Target, an AlpA family phage regulatory protein from an unclassified Acidovorax: MALKAIPIQPDGADTDVPLKLIRRAELANMLGISRSMTYLKGKPDSRYFDPLFPVPIRIGVRMRCFLLSDVKKYLDALAQQRLAA

Starting antibody Fv: VH: EVQLVQSGAEVKKPGESLKISCKGSGYTFTDFAIGWVRQMPGKGLEWMGFINPENGNTNYAPSFQGQVTISADKSISTAYLQWSSLKASDTAMYYCARAASSKAPMLLGSWGQGTLVTVSS VL: DIQMTQSPSSLSASVGDRVTITCRASQSVSLTLAWYQQKPGKAPKLLIYAADRLQSGVPSRFSGSGSGTDFTLTISSLQPEDFATYYCQQNLRAPATFGQGTKVEIK

Co-folded model of the target and the binder:
């Protein structure tokens, strides 16, 4: 898996990479929730715990990202839960 | 410590009514759904339904809809399963279970010890 | 309703064996699959949720995999306390059906 978060270069544009890694701030934006909530949804002891929430992967020593494929699986699972409701 | 304590074993005759209980402690009762699971002697687990104790909303498996009533009294942190007229086929172990997450009401995290109900003529 | 079919219905194994149990859903349940362990005379215990995530306190020899319709529970090195009946359960939509169970016995 070679791809990583969008480069800091001011490109701003999606370089059409099939996706790979996204940072927590971007995940929060995609889901329309706060960054704090993305932590709470992932904590088993939290009252906001969501068992389906994507688990971050560690890149290097201090960088944590989410696989876009895991985020898509999560969104699909949410969509299917809504249809089943 | 999350605990679910169920009422004791019952021996009944067909046609009698019964209400068994499941008391939750160690957590905020209204934050999590309570599910009920039947296990007939020597058989597997059957999902019966759940209740959201905050608002009283229930969801029943089709085979149990109209056969049992699931209810809760949030003032005493207790969920109930009740029959208006028992049948011999209701003989089983009945478990209550608390959802593992408020977002997953049918994922059963903590379980009560079970209540054995025996219905015989 | 979503039917959950486990295979095998029972198996015999020795301490130290690798045990694999499968669960098939009649339609996709995405990742919303749990595994439970039940010992005789005891309440069931949640082992795995979301197909592959271990519940707190569950030994690492247990693992789950799969998504959609085909799921697997694996015990990498069977221990004496693992002889029990195992159930899968989909919890995507009501009724949150269980598989019929797989009994793991001493060989």

The site combines a target loop, running from Asp45 to Val55, with a helical face that includes Ala77, Gln80, Gln81 and Ala84. Binder residues are marked VH or VL and numbered sequentially along each chain; unmarked residues are the target's. All structures here, and every gain, loss or tie, come from computation rather than measurement. Each trial is compared with the parent, the best design up to that point.

Trial 1 puts glycine in place of VL Leu31, which grazes Leu52 and Lys73, and glutamate in place of VL Arg53, which hydrogen-bonds to the backbone of Pro51 and Phe53 and packs against Val55. Basically, the pair pushes predicted binding far downward. The variant cannot be placed reliably on the target. Glutamate cannot donate hydrogen bonds to backbone carbonyls, a plausible cause, though glycine may also loosen CDR-L1.

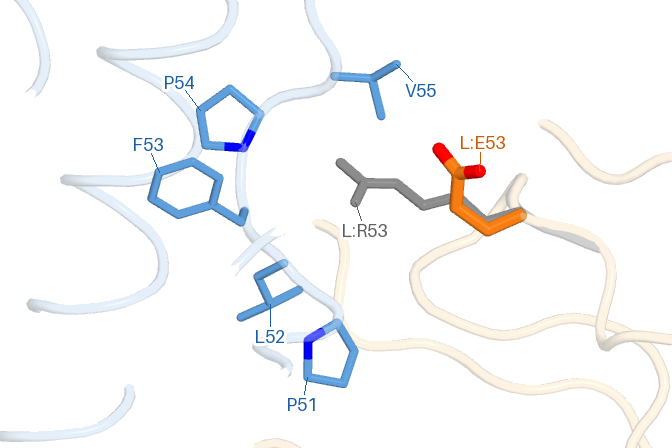
Glutamate (orange) in place of VL Arg53 (gray), overlaid on the parent's pose beside target residues Pro51 to Val55 (blue). These views use one predicted model apiece and draw its polar contacts as dashes; the discussion ignores those that don't recur across predictions.

Trial 2 tries histidine in place of VL Arg53, with glycine in place of VL Thr32, which rests against Leu52. Flag on these replacements: a predicted affinity loss. Histidine keeps the Phe53 bond and the Val55 contact but misses Pro51, while glycine hardly reaches Leu52. Both smaller residues probably weaken the hold on the loop.

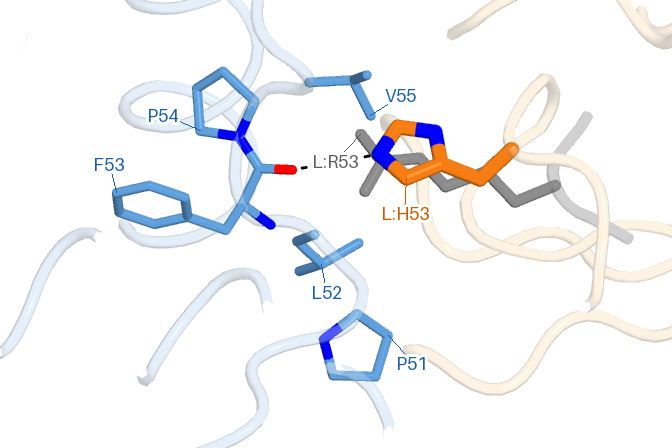
Histidine in place of VL Arg53, with Pro51, Phe53 and Val55.

Trial 3 has tryptophan in place of VH Leu107, which packs against Pro51, and leucine in place of VL Arg93, which lies against Ala84. According to the prediction, this variant binds far worse than the parent. No dependable pose emerges. Tryptophan may be too bulky beside Pro51, but the two effects cannot be separated.

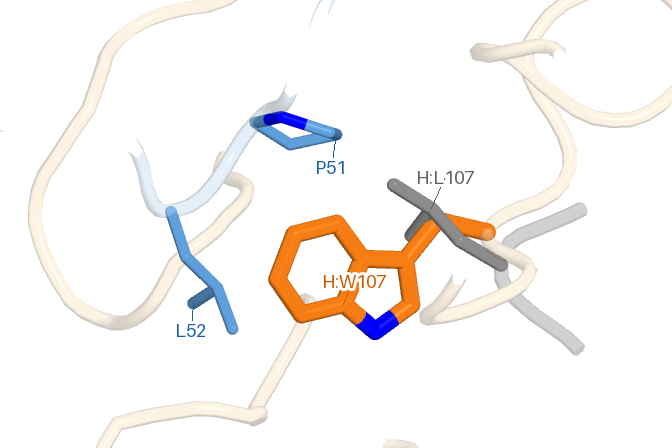
Tryptophan in place of VH Leu107, near Pro51 and Leu52.

Trial 4 uses leucine in place of VH Ala100, which just brushes Phe49, and proline in place of VL Leu92, which packs against Gln80 and Gln81. Note on this pair: predicted binding stays about put, and the parent is kept. Leucine now packs against Phe49, while proline retains only Gln81. A gain and a loss may cancel.

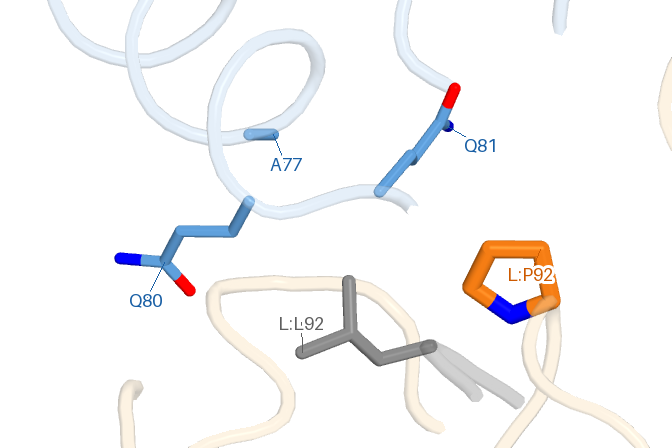
Proline in place of VL Leu92, near Gln80 and Gln81.

Trial 5 puts lysine in place of VH Ser101 and arginine in place of framework residue VL Tyr49. Both old residues pack against Phe49 and Pro51, and the serine also hydrogen-bonds to the Phe49 backbone. Basically, this sends modelled binding sharply downward. The complex has no trustworthy arrangement. Long, charged side chains likely suit this nonpolar patch poorly.

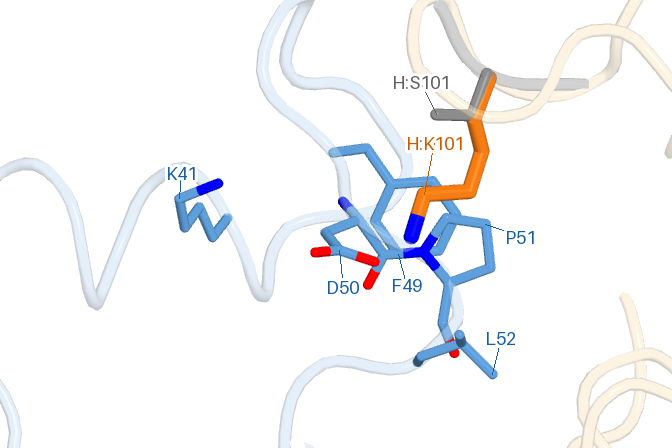
Lysine in place of VH Ser101, overlaid on the parent's pose near Phe49 and Pro51.

Trial 6 tries threonine in place of VH Ser102, which hydrogen-bonds to the Arg47 backbone, and lysine in place of VL Leu92, the neighbour of Gln80 and Gln81. Flag on the pair: a computed drop in affinity. Threonine keeps the bond and adds packing against Arg47, but lysine only skims Gln80. VL Thr32 and VL Arg93 also lose their packing, so a poorer fit on the VL side is the likelier cause.

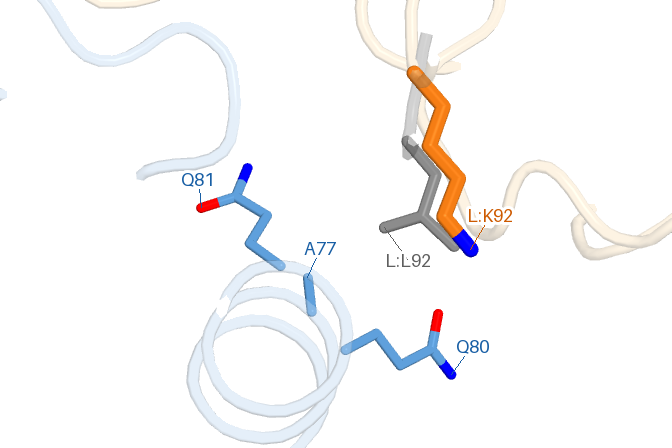
Lysine in place of VL Leu92, near Gln80 and Gln81.

Trial 7 has serine in place of VL Tyr49, which covers Phe49 and Pro51, and valine in place of VL Leu92, on the two helix glutamines. The prediction has this variant binding far worse than the parent. Its position on the target is uncertain. As in trial 5, losing the tyrosine ring is a reasonable suspect, although valine also has less reach than leucine.

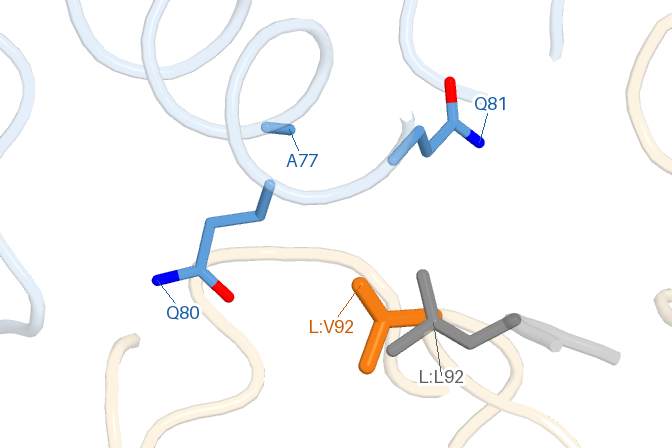
Valine in place of VL Leu92, near Ala77, Gln80 and Gln81.

Trial 8 uses tyrosine in place of VL Thr32, which packs only against Leu52, and lysine in place of VL Arg93, beside Ala84. Note on these replacements: predicted binding goes far up, and both enter the parent. Tyrosine packs against Leu52, Ala77 and Gln81 and hydrogen-bonds to the Ala77 backbone. Lysine keeps the Ala84 contact, and VL Leu31 settles against Leu52. A ring bridging loop and helix is the likely benefit, though neither replacement is tested alone.

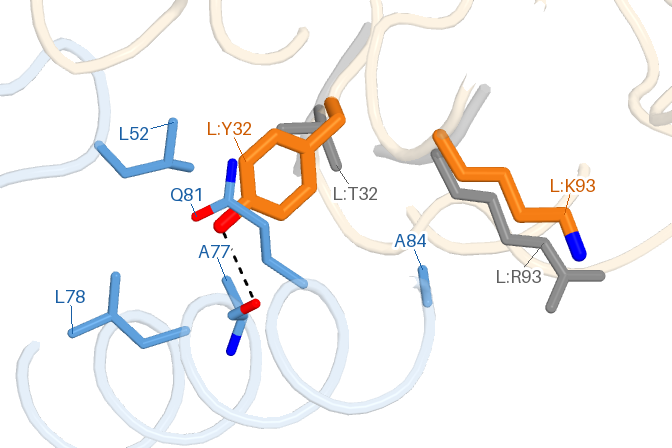
Tyrosine in place of VL Thr32 and lysine in place of VL Arg93, with Leu52, Ala77, Gln81 and Ala84.

Trial 9 puts glutamine in place of VH Asp31, which forms a salt bridge with Arg47, and methionine in place of VL Lys93, on Ala84. Basically, the pair pushes expected binding downward. Methionine still meets Ala84, but glutamine scarcely touches Arg47, and VH Lys103 leaves Asp50. The missing charge pair is the simplest explanation.

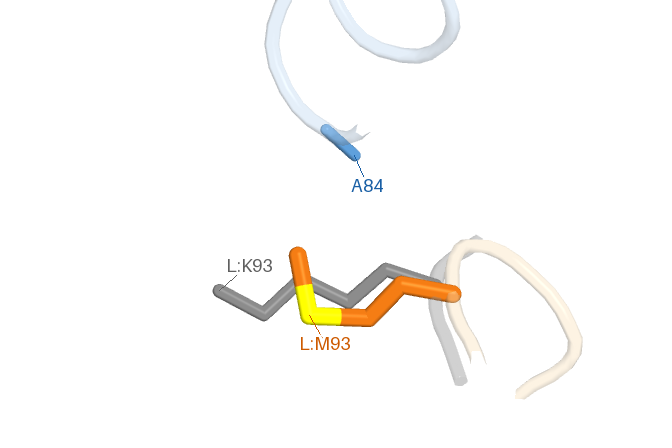
Methionine in place of VL Lys93, beside Ala84.

Trial 10 tries aspartate in place of VH Lys103, which packs against Asp50 close to the like-charged Lys41, and arginine in place of VL Tyr32, which spans Leu52, Ala77 and Gln81. Flag on this variant: a large predicted affinity loss. Aspartate makes only glancing contact with Lys41 and may be repelled by Asp50. Arginine hydrogen-bonds to Gln81 and the Ala77 backbone, and VL Ser28 gains a bond to Gln80. However, packing against Ala77 disappears, as does packing by VL Ser30 and VL Leu31. Extra hydrogen bonds apparently do not make up for the lost fit.

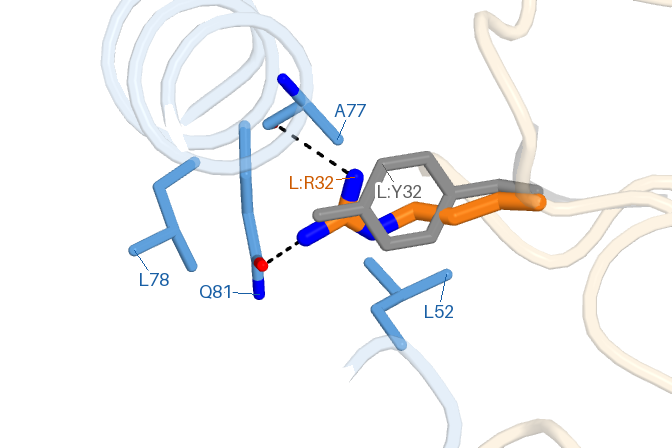
Arginine in place of VL Tyr32, with Leu52, Ala77 and Gln81.

Trial 11 has isoleucine in place of VH Ala100, at the edge of Phe49, and phenylalanine in place of VH Ser102, which bonds to the Arg47 backbone. According to the prediction, this variant binds better, and it becomes the parent. Isoleucine packs against Phe49, and phenylalanine trades the serine's bond for packing against Arg47. VH Asp31 also closes on Arg47, while VH Ser101 loses Pro51. Fuller coverage of the loop probably helps, as aromatic rings pair well with arginine.

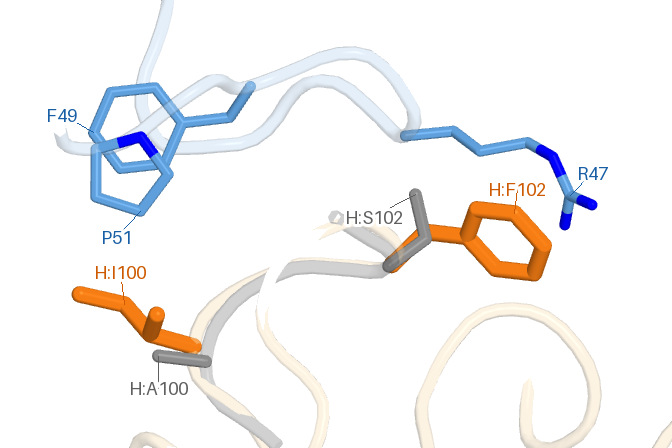
Isoleucine in place of VH Ala100 and phenylalanine in place of VH Ser102, with Arg47, Phe49 and Pro51.

Trial 12 uses alanine in place of VL Ser30, which touches Gln80, and tyrosine in place of VL Arg53, which now packs against Leu52 and bonds to the backbone of Pro51, Leu52 and Phe53. Note on the pair: computed binding goes far down. Alanine keeps the Gln80 contact. Tyrosine packs against Pro51, Leu52 and Val55 but makes none of the backbone bonds. That loss seems to outweigh both the packing and the new contacts made by VL Tyr32 and VL Ala50.

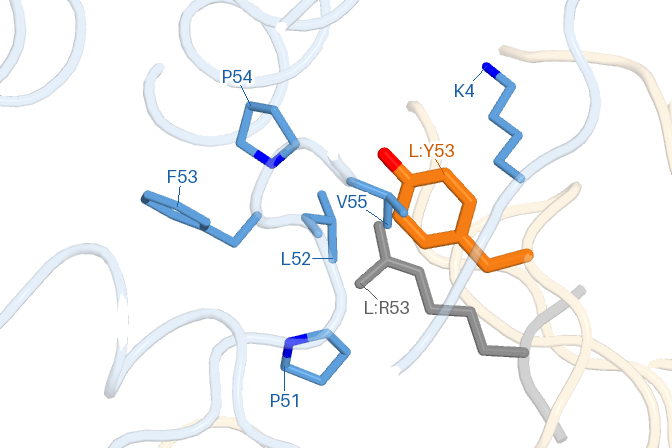
Tyrosine in place of VL Arg53, with Pro51, Leu52, Phe53 and Val55.

Trial 13 puts arginine in place of VH Phe102, which lies against Arg47, and glutamine in place of VL Arg53, on the loop backbone. Basically, this moves predicted binding downward. The new arginine hardly meets Arg47, perhaps through charge repulsion, and VH Asp31 loses its packing there. Glutamine only brushes Pro51 and Val55, and is probably too short to restore the backbone bonds.

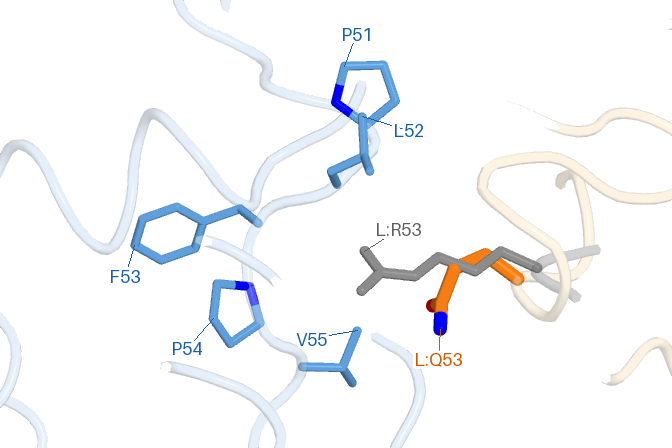
Glutamine in place of VL Arg53, near Pro51 to Val55.

Trial 14 tries alanine in place of VH Gly109, which has no lasting target contact, and isoleucine in place of VL Leu92, now against Gln81 and Ala84. Flag on these replacements: a predicted affinity gain, so both join the parent. Isoleucine keeps that packing and adds a hydrogen bond from its backbone to Gln81. VL Ser28 bonds to Gln80, VL Tyr32 bonds to Gln81, VL Ala50 meets Leu52, and VH Lys103 no longer sits close to Lys41. VL may be better seated on the helix. Alanine stays off the target, so contacts cannot explain any part it plays.

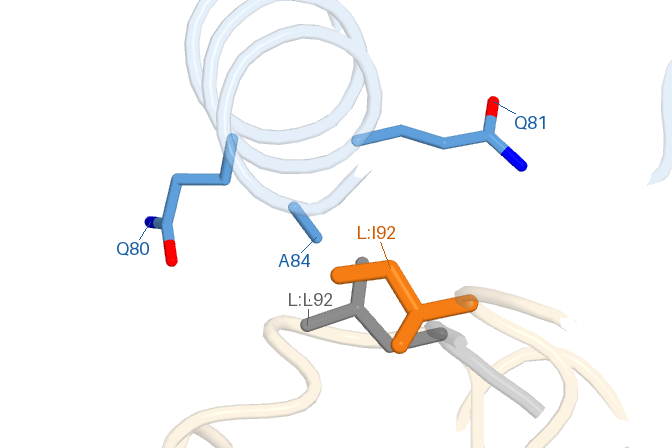
Isoleucine in place of VL Leu92, with Gln80, Gln81 and Ala84.

Trial 15 has threonine in place of both VH Lys103, which packs against Asp50, and VL Ser30, which touches Gln80. The variant is predicted to bind worse than the parent. VH Thr103 exchanges Asp50 for a bond to the Phe49 backbone. VL Thr30 adds contact with Ala77 and VL Ile92 reaches Gln80, but the bonds from VL Ser28 to Gln80 and from VL Tyr32 to Ala77 vanish. Crowding at the helix or the lost lysine could be responsible.

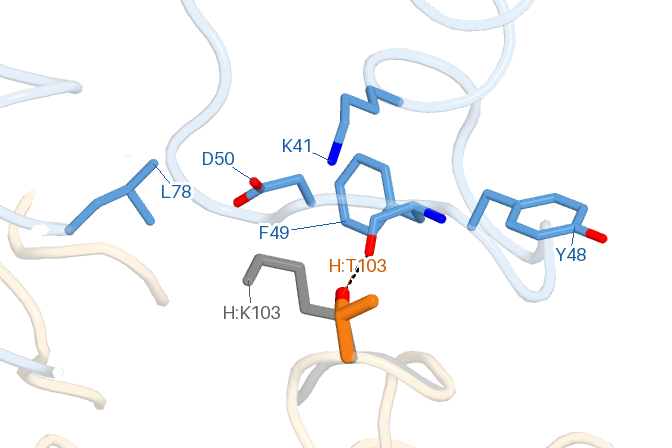
Threonine in place of VH Lys103, near Lys41, Phe49 and Asp50.

The best design overall comes from trial 14 and is predicted to bind far better than the start, with a confidently modelled interface. It carries VH Ile100, Phe102 and Ala109, and VL Tyr32, Ile92 and Lys93.

Final sequence: VH: EVQLVQSGAEVKKPGESLKISCKGSGYTFTDFAIGWVRQMPGKGLEWMGFINPENGNTNYAPSFQGQVTISADKSISTAYLQWSSLKASDTAMYYCARAISFKAPMLLASWGQGTLVTVSS VL: DIQMTQSPSSLSASVGDRVTITCRASQSVSLYLAWYQQKPGKAPKLLIYAADRLQSGVPSRFSGSGSGTDFTLTISSLQPEDFATYYCQQNIKAPATFGQGTKVEIK

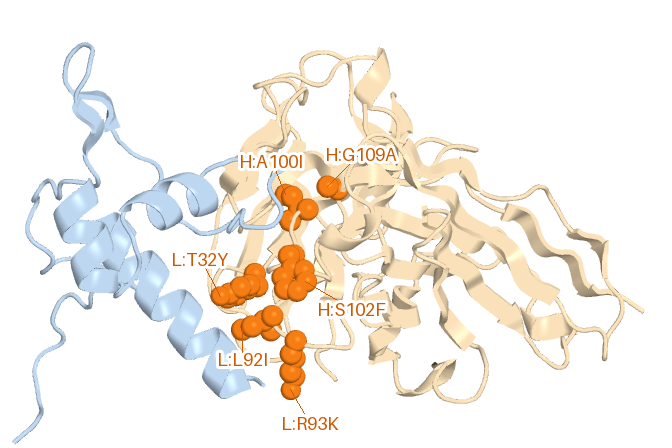
The final complex, with the target pale blue, the binder pale orange and side chains that differ from the start as orange spheres.

The predictions favor a binder that holds both loop and helix, although paired replacements leave each position's share uncertain. On the loop's charged end, they favor acids at VH 31 and VH 54 and an aromatic ring at VH 102 around Arg47, arginine at VH 98 for Asp45, and lysine at VH 103 beside Asp50. Phe49 and Pro51 suit the nonpolar cover of VH Ile100, VH Leu107 and VL Tyr49, with a small serine at VH 101 bonding to the backbone. Arginine at VL 53 serves the backbone of Pro51 to Phe53, and every variant without it fares worse.

At the helix, the predictions favor tyrosine at VL 32, bridging Leu52 to Ala77 and Gln81, isoleucine at VL 92 and lysine at VL 93 against Ala84. They argue against charges on the Phe49 and Pro51 patch, like charges facing Arg47 or Asp50, and packing gained at the cost of the backbone hydrogen bonds from VL Arg53.